A surface crowded with carboxylates poses a particular chemical problem: a binder must compensate the charges it strips of water while finding enough nonpolar surface to pack against. The site considered here, on a Rho termination factor-like N-terminal domain-containing protein, consisted of an acidic helix and a neighbouring loop, with isoleucine, valine and proline set among the charges.

Target sequence: MFRLVRLNVECVVNDEDARDILINQGYELIEDKEQKSYTDEESQNDLNKLTLEQLKALAEERGIEVPSKIKKDDLVEILEEME

Starting antibody Fv: VH: QVQLTESGPGLVAPSQSLSITCTVSGFSLTRFRVHWVRQPPGKGLEWLVVITPKGDTDYNSALKSRLSISKDNSKSQVFLKMNSLQTDDTAMYYCARGYFLSYWGQGTTLTVSS VL: DIELTQSPATLSVTPGDSVSLSCRASQSVDDELHWYQQKSHESPRLLIKYASMLQSGIPSRFSGSGSGTDFTLSINSVETEDFGMYFCQQTQDDLITFGGGTKLEIK

Predicted complex (target, then binder):
Amino acid sequence: MFRLVRLNVECVVNDEDARDILINQGYELIEDKEQKSYTDEESQNDLNKLTLEQLKALAEERGIEVPSKIKKDDLVEILEEME
Amino acid sequence: QVQLTESGPGLVAPSQSLSITCTVSGFSLTRFRVHWVRQPPGKGLEWLVVITPKGDTDYNSALKSRLSISKDNSKSQVFLKMNSLQTDDTAMYYCARGYFLSYWGQGTTLTVSS
Amino acid sequence: DIELTQSPATLSVTPGDSVSLSCRASQSVDDELHWYQQKSHESPRLLIKYASMLQSGIPSRFSGSGSGTDFTLSINSVETEDFGMYFCQQTQDDLITFGGGTKLEIK
């Protein structure tokens, strides 16, 4: 079981592949900040795998204000546009 | 570099149909939406239509019966078709990318004249 | 349809002046109001997203404010390169619309 955090968003996953995906998307493993991977761009291209709440947290981290009822697909596109 | 380039016929007679192509580079049509926007000479901007990465479309309601949009993702091309052209369809036609229309082509002029 | 009304239609100023351009929506668009600049013989350029978010690469003398129906684009100390047309645009409903524009010209 792996616990990862980015800003105020926490994710818990049970397998190493899911852990590595989240690390590559900029999440930090709690208790080990040295496990980041350089496959982030491949993981960033998979923004559709994140939940809407995780995407909103990513937007807030980037200083992007989005409507509270924004559609997930639109937010993914906005985040890719603002990279 | 992100680029969009419009190409079209330039001059068309009234009642004919318009076909314009937007050729894009530097991004995939599977990731970003593309809009068509026109501007009559000396006038403001009029949004026409959008096609999303998944292929969904929305049309200007006043023009919907005369417009269609499609794309070929593998050719990086977006196509605008407009039927029943009239002289007041004379304008610069732009394609633009993004939720916020952050990238624009240079535009192509259409003149509808008998 | 949501109509966007821009005022004034034309604004004549001297470089160094500070100005404000108005955009009024016929119904609330919350903060889904964006601003574009178009210089003579050029394509439009995005300036402001979501009423107040400055687009990357746009000078900090540009700013936006407002919500709901009343929006303002402000230019602090106009430069000669700022003359041209300014359009607001909304994305609140399925029918994207632009305002009629404000022309910023040299006095």

Residues were numbered sequentially along each chain. All structures and changes in binding were computed predictions rather than experimental observations.

In the starting model, heavy-chain Arg31, Arg33 and Lys54 formed salt bridges with the target helix, against which heavy-chain Phe32, Pro53, Tyr99 and Phe100 also rested. Light-chain residues met target Ile64, Pro67 and Met82. Each new design was made from, and compared with, the best so far, termed the working design.

## Design 1

Heavy-chain Arg31Lys with light-chain Ser52Lys was predicted to be helpful, and both entered the working design. The arginine had formed a salt bridge with target Glu80, whereas its replacement only grazed target Glu77 and Glu80. Light-chain position 52 had no lasting contact in either form, so the contacts did not explain the gain.

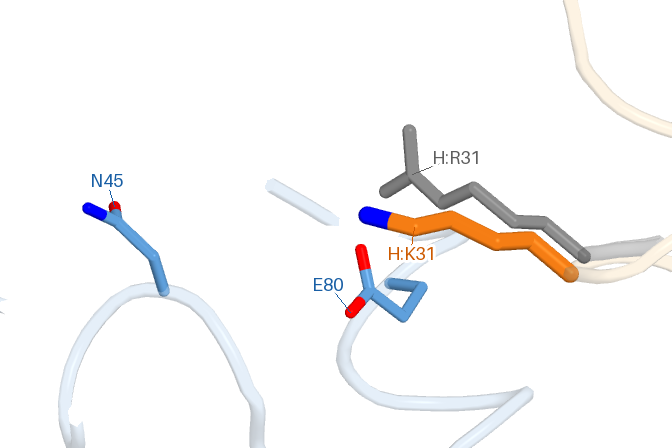
Heavy-chain Arg31Lys, with the old side chain in gray, the new in orange, and target Asn45 and Glu80 in blue. Only one of the repeated predictions is pictured each time, with dashes for its possible hydrogen bonds; only those that persist from model to model count as bonds in the text.

## Design 2

Together, heavy-chain Gly98Lys, Tyr99Phe and Ser102Leu were predicted to be very harmful. The glycine had lain near target Glu77 and Glu81, the tyrosine against target Asp74 and Ile78, and the serine had hydrogen-bonded to target Glu81. No reliable complex emerged; crowding or the loss of either hydroxyl could have been responsible.

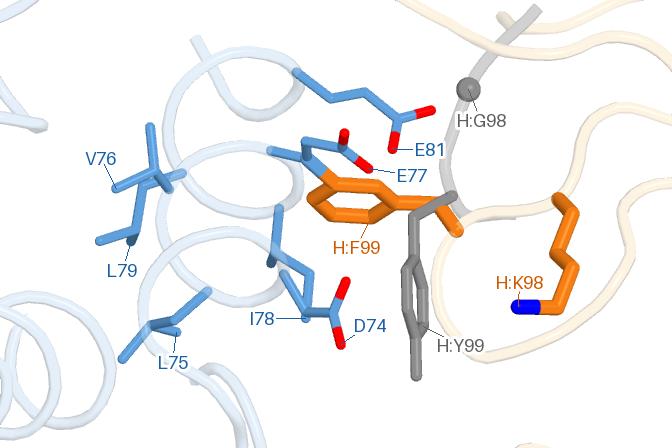
Heavy-chain Tyr99Phe and Gly98Lys, with target residues including Asp74, Glu77, Ile78 and Glu81.

## Design 3

Heavy-chain Phe100Asn was predicted to be severely harmful. The phenylalanine had pressed against target Ile78 and Glu81, with a backbone hydrogen bond to the latter, and the variant could not be placed with confidence. A small polar amide was probably a poor replacement for a ring covering nonpolar surface.

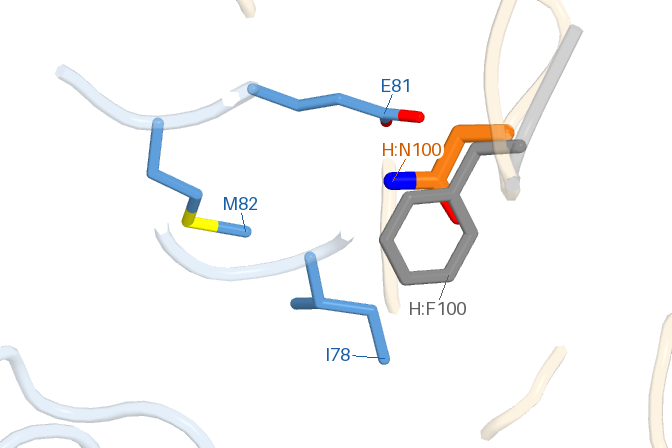
Heavy-chain Phe100Asn beside target Ile78, Glu81 and Met82.

## Design 4

The pairing of heavy-chain Phe32Leu and light-chain Glu32Tyr was predicted to be harmful. Leucine preserved the packing against target Glu80 and Glu81, while tyrosine stayed on target Pro67 and added hydrogen bonds to the backbone of target Lys69 and Ile70. Among shifts elsewhere, heavy-chain Lys54 lost its packing with target Asp73, as did light-chain Met53 with target Ile64, which may have outweighed the gains.

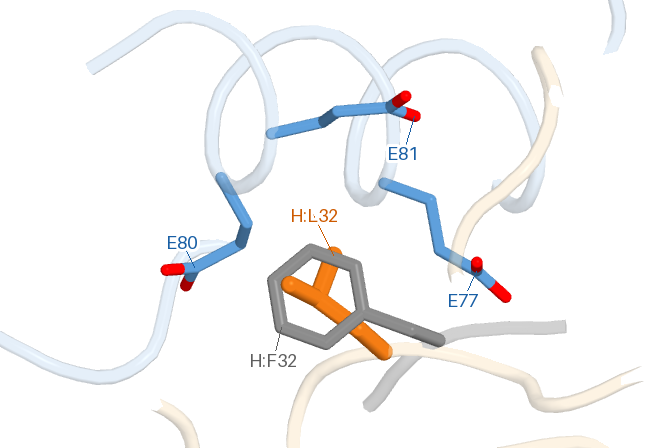
Heavy-chain Phe32Leu with target Glu77, Glu80 and Glu81.

## Design 5

On its own, heavy-chain Arg33Asn was predicted to be highly harmful. This CDR-H1 arginine had bridged target Asp74 and Glu77, about one helical turn apart. Asparagine lacks the charge and reach to do so, which likely explained why no dependable binding arrangement was found.

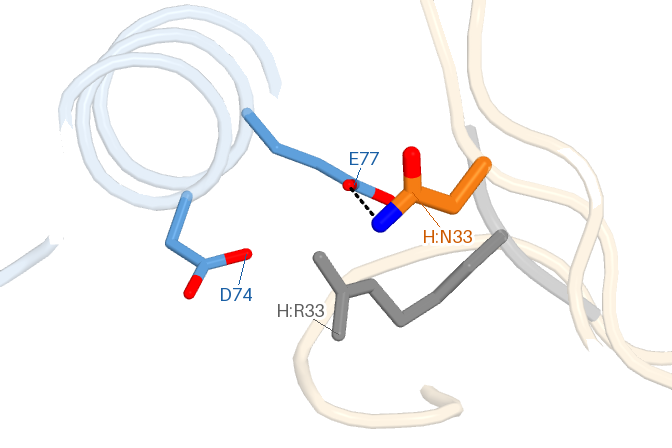
Heavy-chain Arg33Asn beside target Asp74 and Glu77.

## Design 6

Light-chain Met53Gln was predicted to be helpful and was carried forward. Methionine had leaned on target Ile64; glutamine instead lay along target Glu65 and hydrogen-bonded to its backbone. Heavy-chain Phe100 traded packing against target Glu81 for target Ile64, and heavy-chain Ser102 lost its bond to target Glu81. An amide of similar length to methionine apparently suited the loop's available backbone groups.

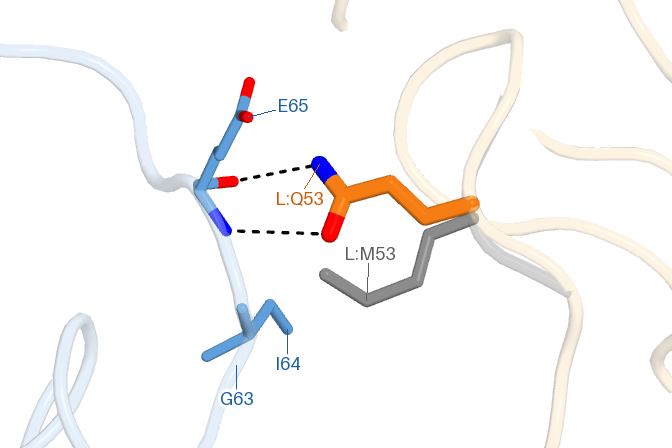
Light-chain Met53Gln with target Gly63, Ile64 and Glu65, the old binder superposed on the new pose.

## Design 7

Repeated in the new working design, heavy-chain Phe32Leu with light-chain Glu32Tyr was again predicted to be harmful. Leucine additionally reached target Glu77, and tyrosine bonded to the backbone of target Ile70. However, heavy-chain Phe100 and light-chain Tyr50 both came away from target Ile64, suggesting that the new contacts did not repay the lost hydrophobic packing.

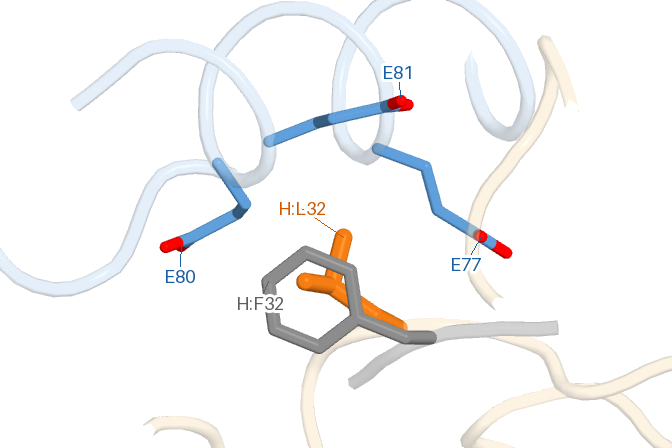
Heavy-chain Phe32Leu alongside target Glu77, Glu80 and Glu81.

## Design 8

Heavy-chain Phe32Leu and Thr52Arg with light-chain Glu32Tyr were predicted to be harmless, but brought no advance and were not kept. The binder shifted, and the same contacts with target Ile64 were lost. Unlike threonine, the arginine brushed target Glu77. As the only difference from design 7, it seemed to offset that penalty, perhaps through attraction to the acidic helix.

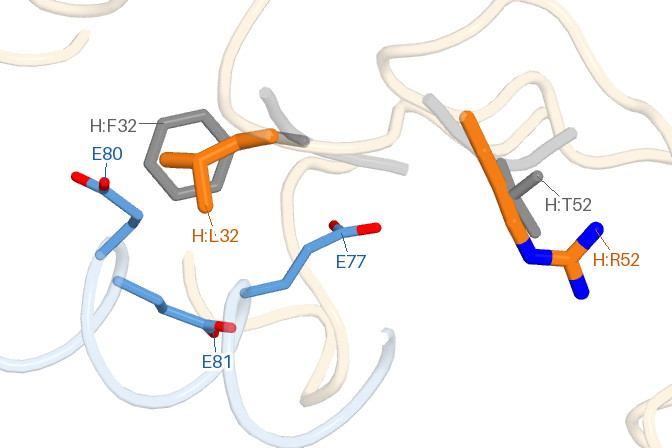
Heavy-chain Phe32Leu and Thr52Arg with target Glu77, Glu80 and Glu81.

## Design 9

A harmful effect was predicted for light-chain Tyr50Asn. The ring had spanned target Ile64, Val66 and Pro67, of which asparagine retained only the proline. A new hydrogen bond to the backbone of target Glu65 apparently could not replace that broad nonpolar contact.

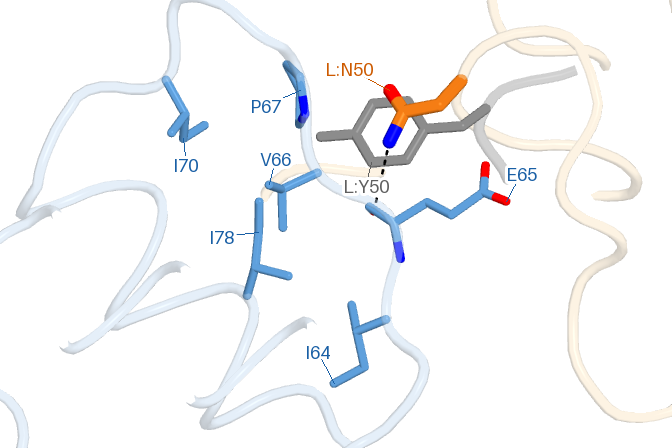
Light-chain Tyr50Asn with target Ile64, Glu65, Val66, Pro67, Ile70 and Ile78.

## Design 10

Combining heavy-chain Phe27Leu with light-chain Gln53Asn and Gln92Gly was predicted to be very harmful. Asparagine, one methylene shorter than glutamine, settled against target Ile64 and lost the bond to the backbone of target Glu65. Glycine gave up a faint contact with target Lys69, and heavy-chain position 27 had no persistent contact before or after. The shortened amide was a plausible cause, though it was not isolated.

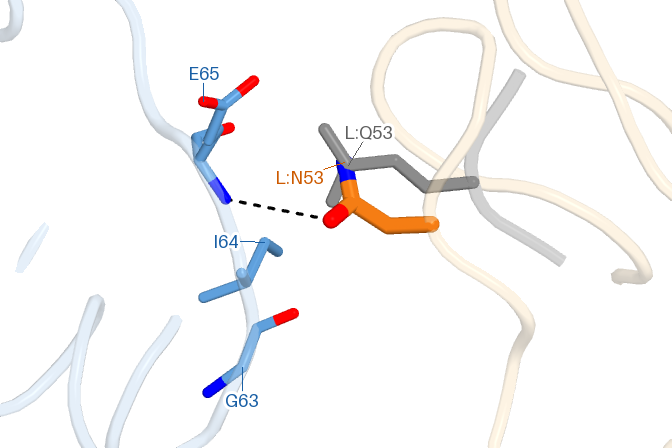
Light-chain Gln53Asn beside target Gly63, Ile64 and Glu65.

## Design 11

Light-chain Asp31Ile, Glu32Tyr and Gln92Tyr were predicted to be harmless, without benefit, and the working design stood. Isoleucine firmed up a marginal contact with target Pro67, which light-chain Tyr32 also touched, while light-chain Tyr92 found no stable partner. Gains elsewhere may have been cancelled by lost packing at target Ile64 and a lost backbone hydrogen bond between heavy-chain Tyr99 and target Glu81.

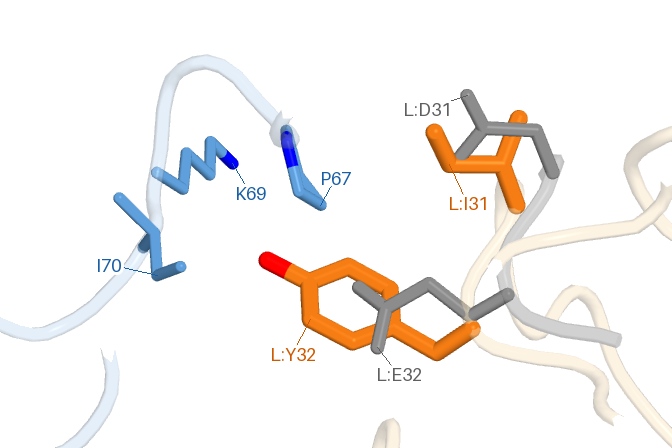
Light-chain Glu32Tyr and Asp31Ile with target Pro67, Lys69 and Ile70.

## Design 12

For heavy-chain Gly26Ser with Arg33Phe, the predicted effect was severely harmful. The glycine had made no regular target contact, but phenylalanine could not reproduce the arginine's salt bridges to target Asp74 and Glu77. The lack of a credible complex echoed design 5, although a contribution from the serine could not be excluded.

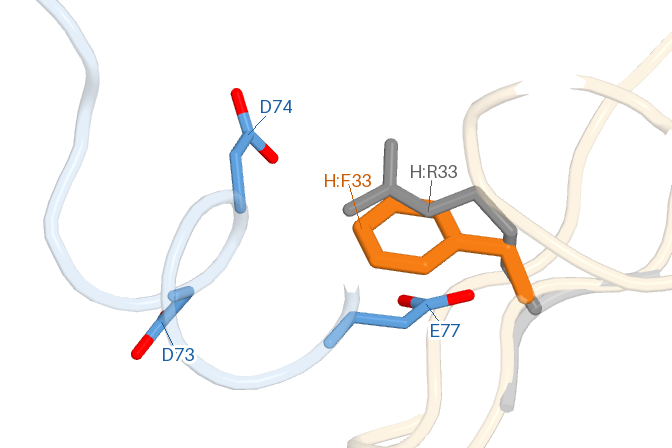
Heavy-chain Arg33Phe superposed on the earlier design's pose, with target Asp73, Asp74 and Glu77.

## Design 13

Light-chain Gln55Asp was predicted to be neutral and was not retained. Neither side chain engaged the target consistently, so the added negative charge probably lay too far away to matter.

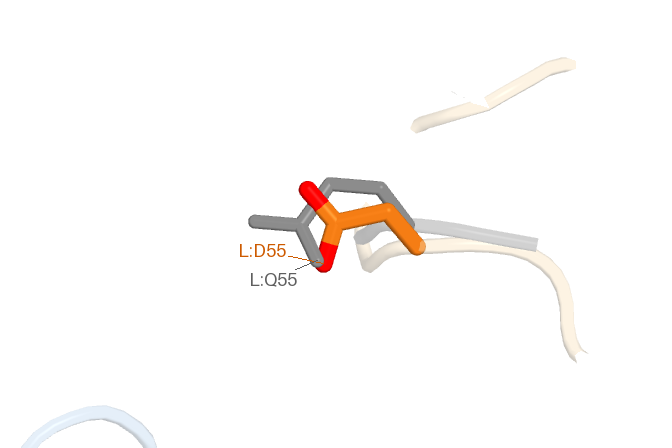
Light-chain Gln55Asp, with no target residue near enough to be drawn.

## Design 14

Heavy-chain Phe27Trp, Gly98Glu and Ser102Gly were jointly predicted to be highly harmful. The original glycine had skirted target Glu77 and Glu81, the serine had lightly touched the latter, and the phenylalanine had lacked a steady partner. No trustworthy pose resulted. A carboxylate beside two glutamates may have been repelled, but lysine there had also accompanied a large loss, so bulk or altered loop shape were equally possible.

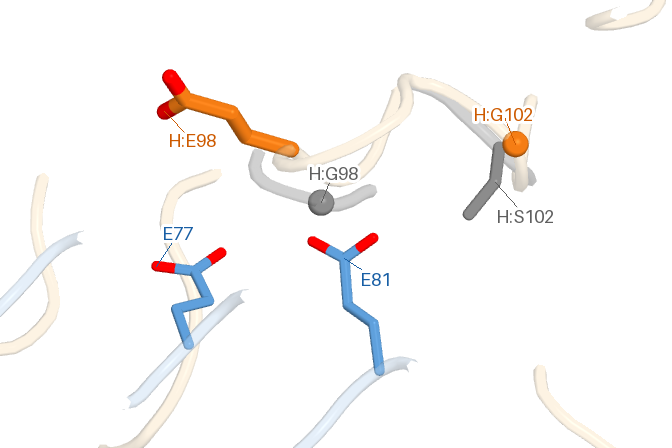
Heavy-chain Gly98Glu and Ser102Gly overlaid on the earlier design's pose, with target Glu77 and Glu81.

## Design 15

The single substitution heavy-chain Phe100Tyr was predicted to be very harmful. Phenylalanine had sat against target Ile64 and Ile78, and one added hydroxyl left the complex without a convincing model. Taken with design 3, this suggested a snug hydrophobic site intolerant of polar groups.

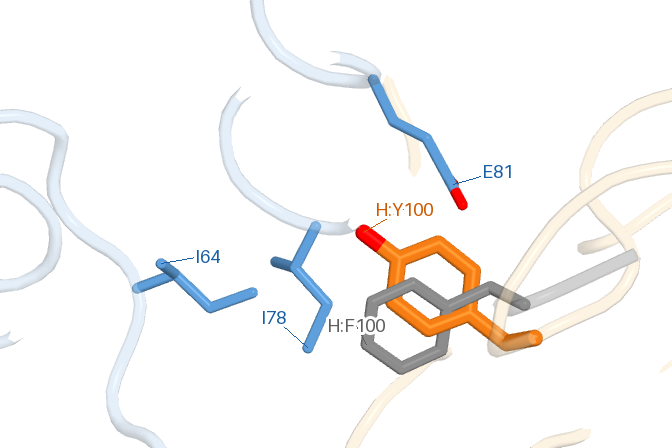
Heavy-chain Phe100Tyr placed on the earlier design's pose, with target Ile64, Ile78 and Glu81.

## Design 16

Heavy-chain Phe32Leu and Thr52Arg with light-chain Thr91Asn were predicted to be helpful, and all three joined the working design. Leucine added target Glu77 to its packing, while the other two positions made no sustained contact before or after. Heavy-chain Phe100 and Ser102 gained hydrogen bonds to target Glu81, although light-chain Glu32 loosened from target Pro67. Unlike in design 8, packing at target Ile64 survived, which may have mattered, but no single substitution could be credited.

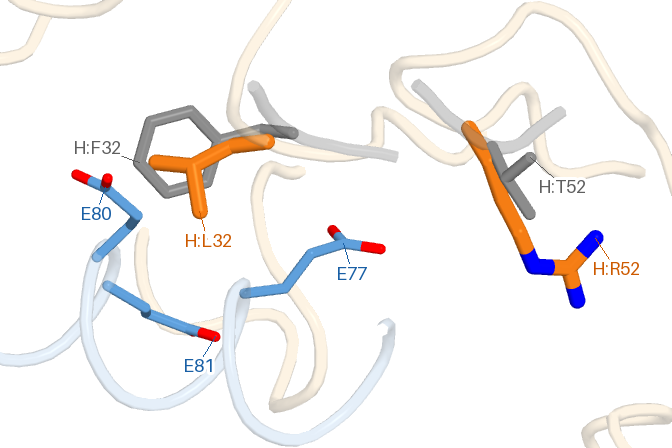
Heavy-chain Phe32Leu and Thr52Arg alongside target Glu77, Glu80 and Glu81.

## Design 17

Heavy-chain Asp56Gly with light-chain Asp31Ile was predicted to be harmless but no better, and was set aside. Neither aspartate had held a target contact, nor did the glycine. Isoleucine reached target Pro67 and light-chain Glu32 returned to it, suggesting that extra packing there was worth little.

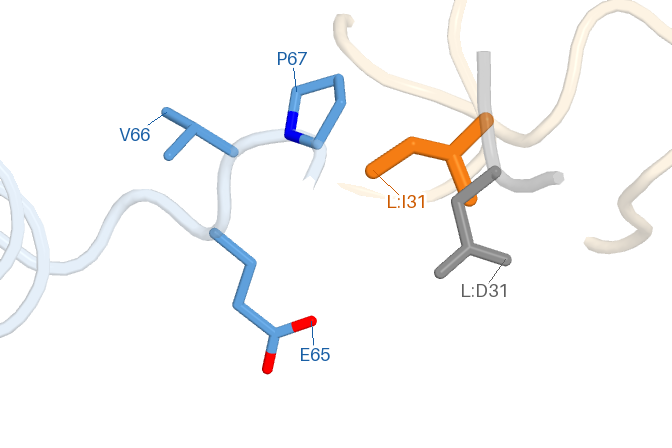
Light-chain Asp31Ile beside target Glu65, Val66 and Pro67.

## Design 18

Light-chain Asp31Ile with Glu32Tyr was predicted to be neutral, leaving the working design unchanged. Both new side chains rested on target Pro67, which their predecessors had at most grazed. As in designs 11 and 17, covering the proline further brought no evident advantage.

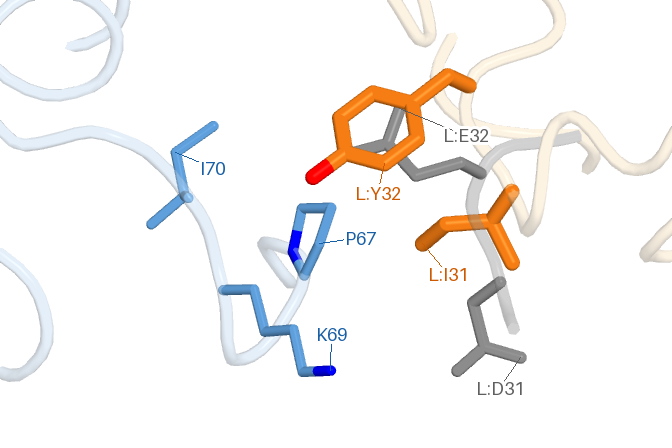
Light-chain Glu32Tyr and Asp31Ile alongside target Pro67, Lys69 and Ile70.

## What the predictions favoured

Design 16 was the best overall, carrying heavy-chain Arg31Lys, Phe32Leu and Thr52Arg and light-chain Ser52Lys, Met53Gln and Thr91Asn. It was predicted to be far better than the start, with moderate confidence in its modelled interface.

Final sequence: VH: QVQLTESGPGLVAPSQSLSITCTVSGFSLTKLRVHWVRQPPGKGLEWLVVIRPKGDTDYNSALKSRLSISKDNSKSQVFLKMNSLQTDDTAMYYCARGYFLSYWGQGTTLTVSS VL: DIELTQSPATLSVTPGDSVSLSCRASQSVDDELHWYQQKSHESPRLLIKYAKQLQSGIPSRFSGSGSGTDFTLSINSVETEDFGMYFCQQNQDDLITFGGGTKLEIK

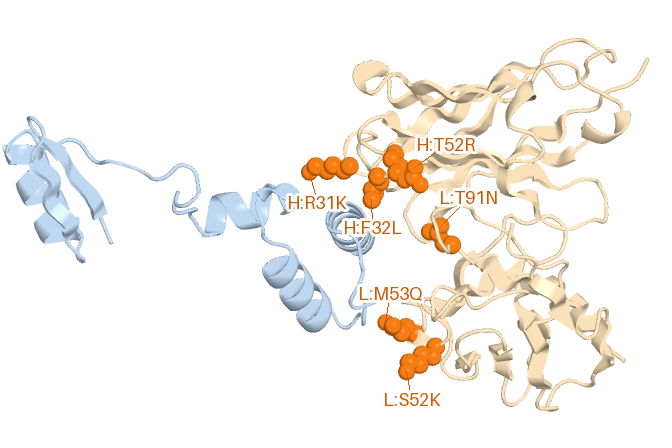
The final complex, with the target in pale blue, the binder in pale orange, and side chains differing from the start as orange spheres.

Opposite the acidic helix, the predictions favoured positive charge, above all heavy-chain Arg33 bridging target Asp74 and Glu77. Heavy-chain Lys54 paired with target Asp73, and light-chain Asp94 with target Lys71, though neither was varied. The nonpolar patch called for aromatic rings: heavy-chain Phe100, without a hydroxyl, on target Ile64 and Ile78, and light-chain Tyr50 across target Ile64, Val66 and Pro67. At light-chain position 53, glutamine was preferred, probably because its amide reached the backbone of target Glu65.

The predictions argued against replacing the bridging arginine or either ring, and against remodelling heavy-chain Gly98, Tyr99 and Ser102 near target Glu81, although these were changed only in groups. Extra contacts around target Pro67 earned little, and no design that gave up aromatic packing on target Ile64 came out ahead.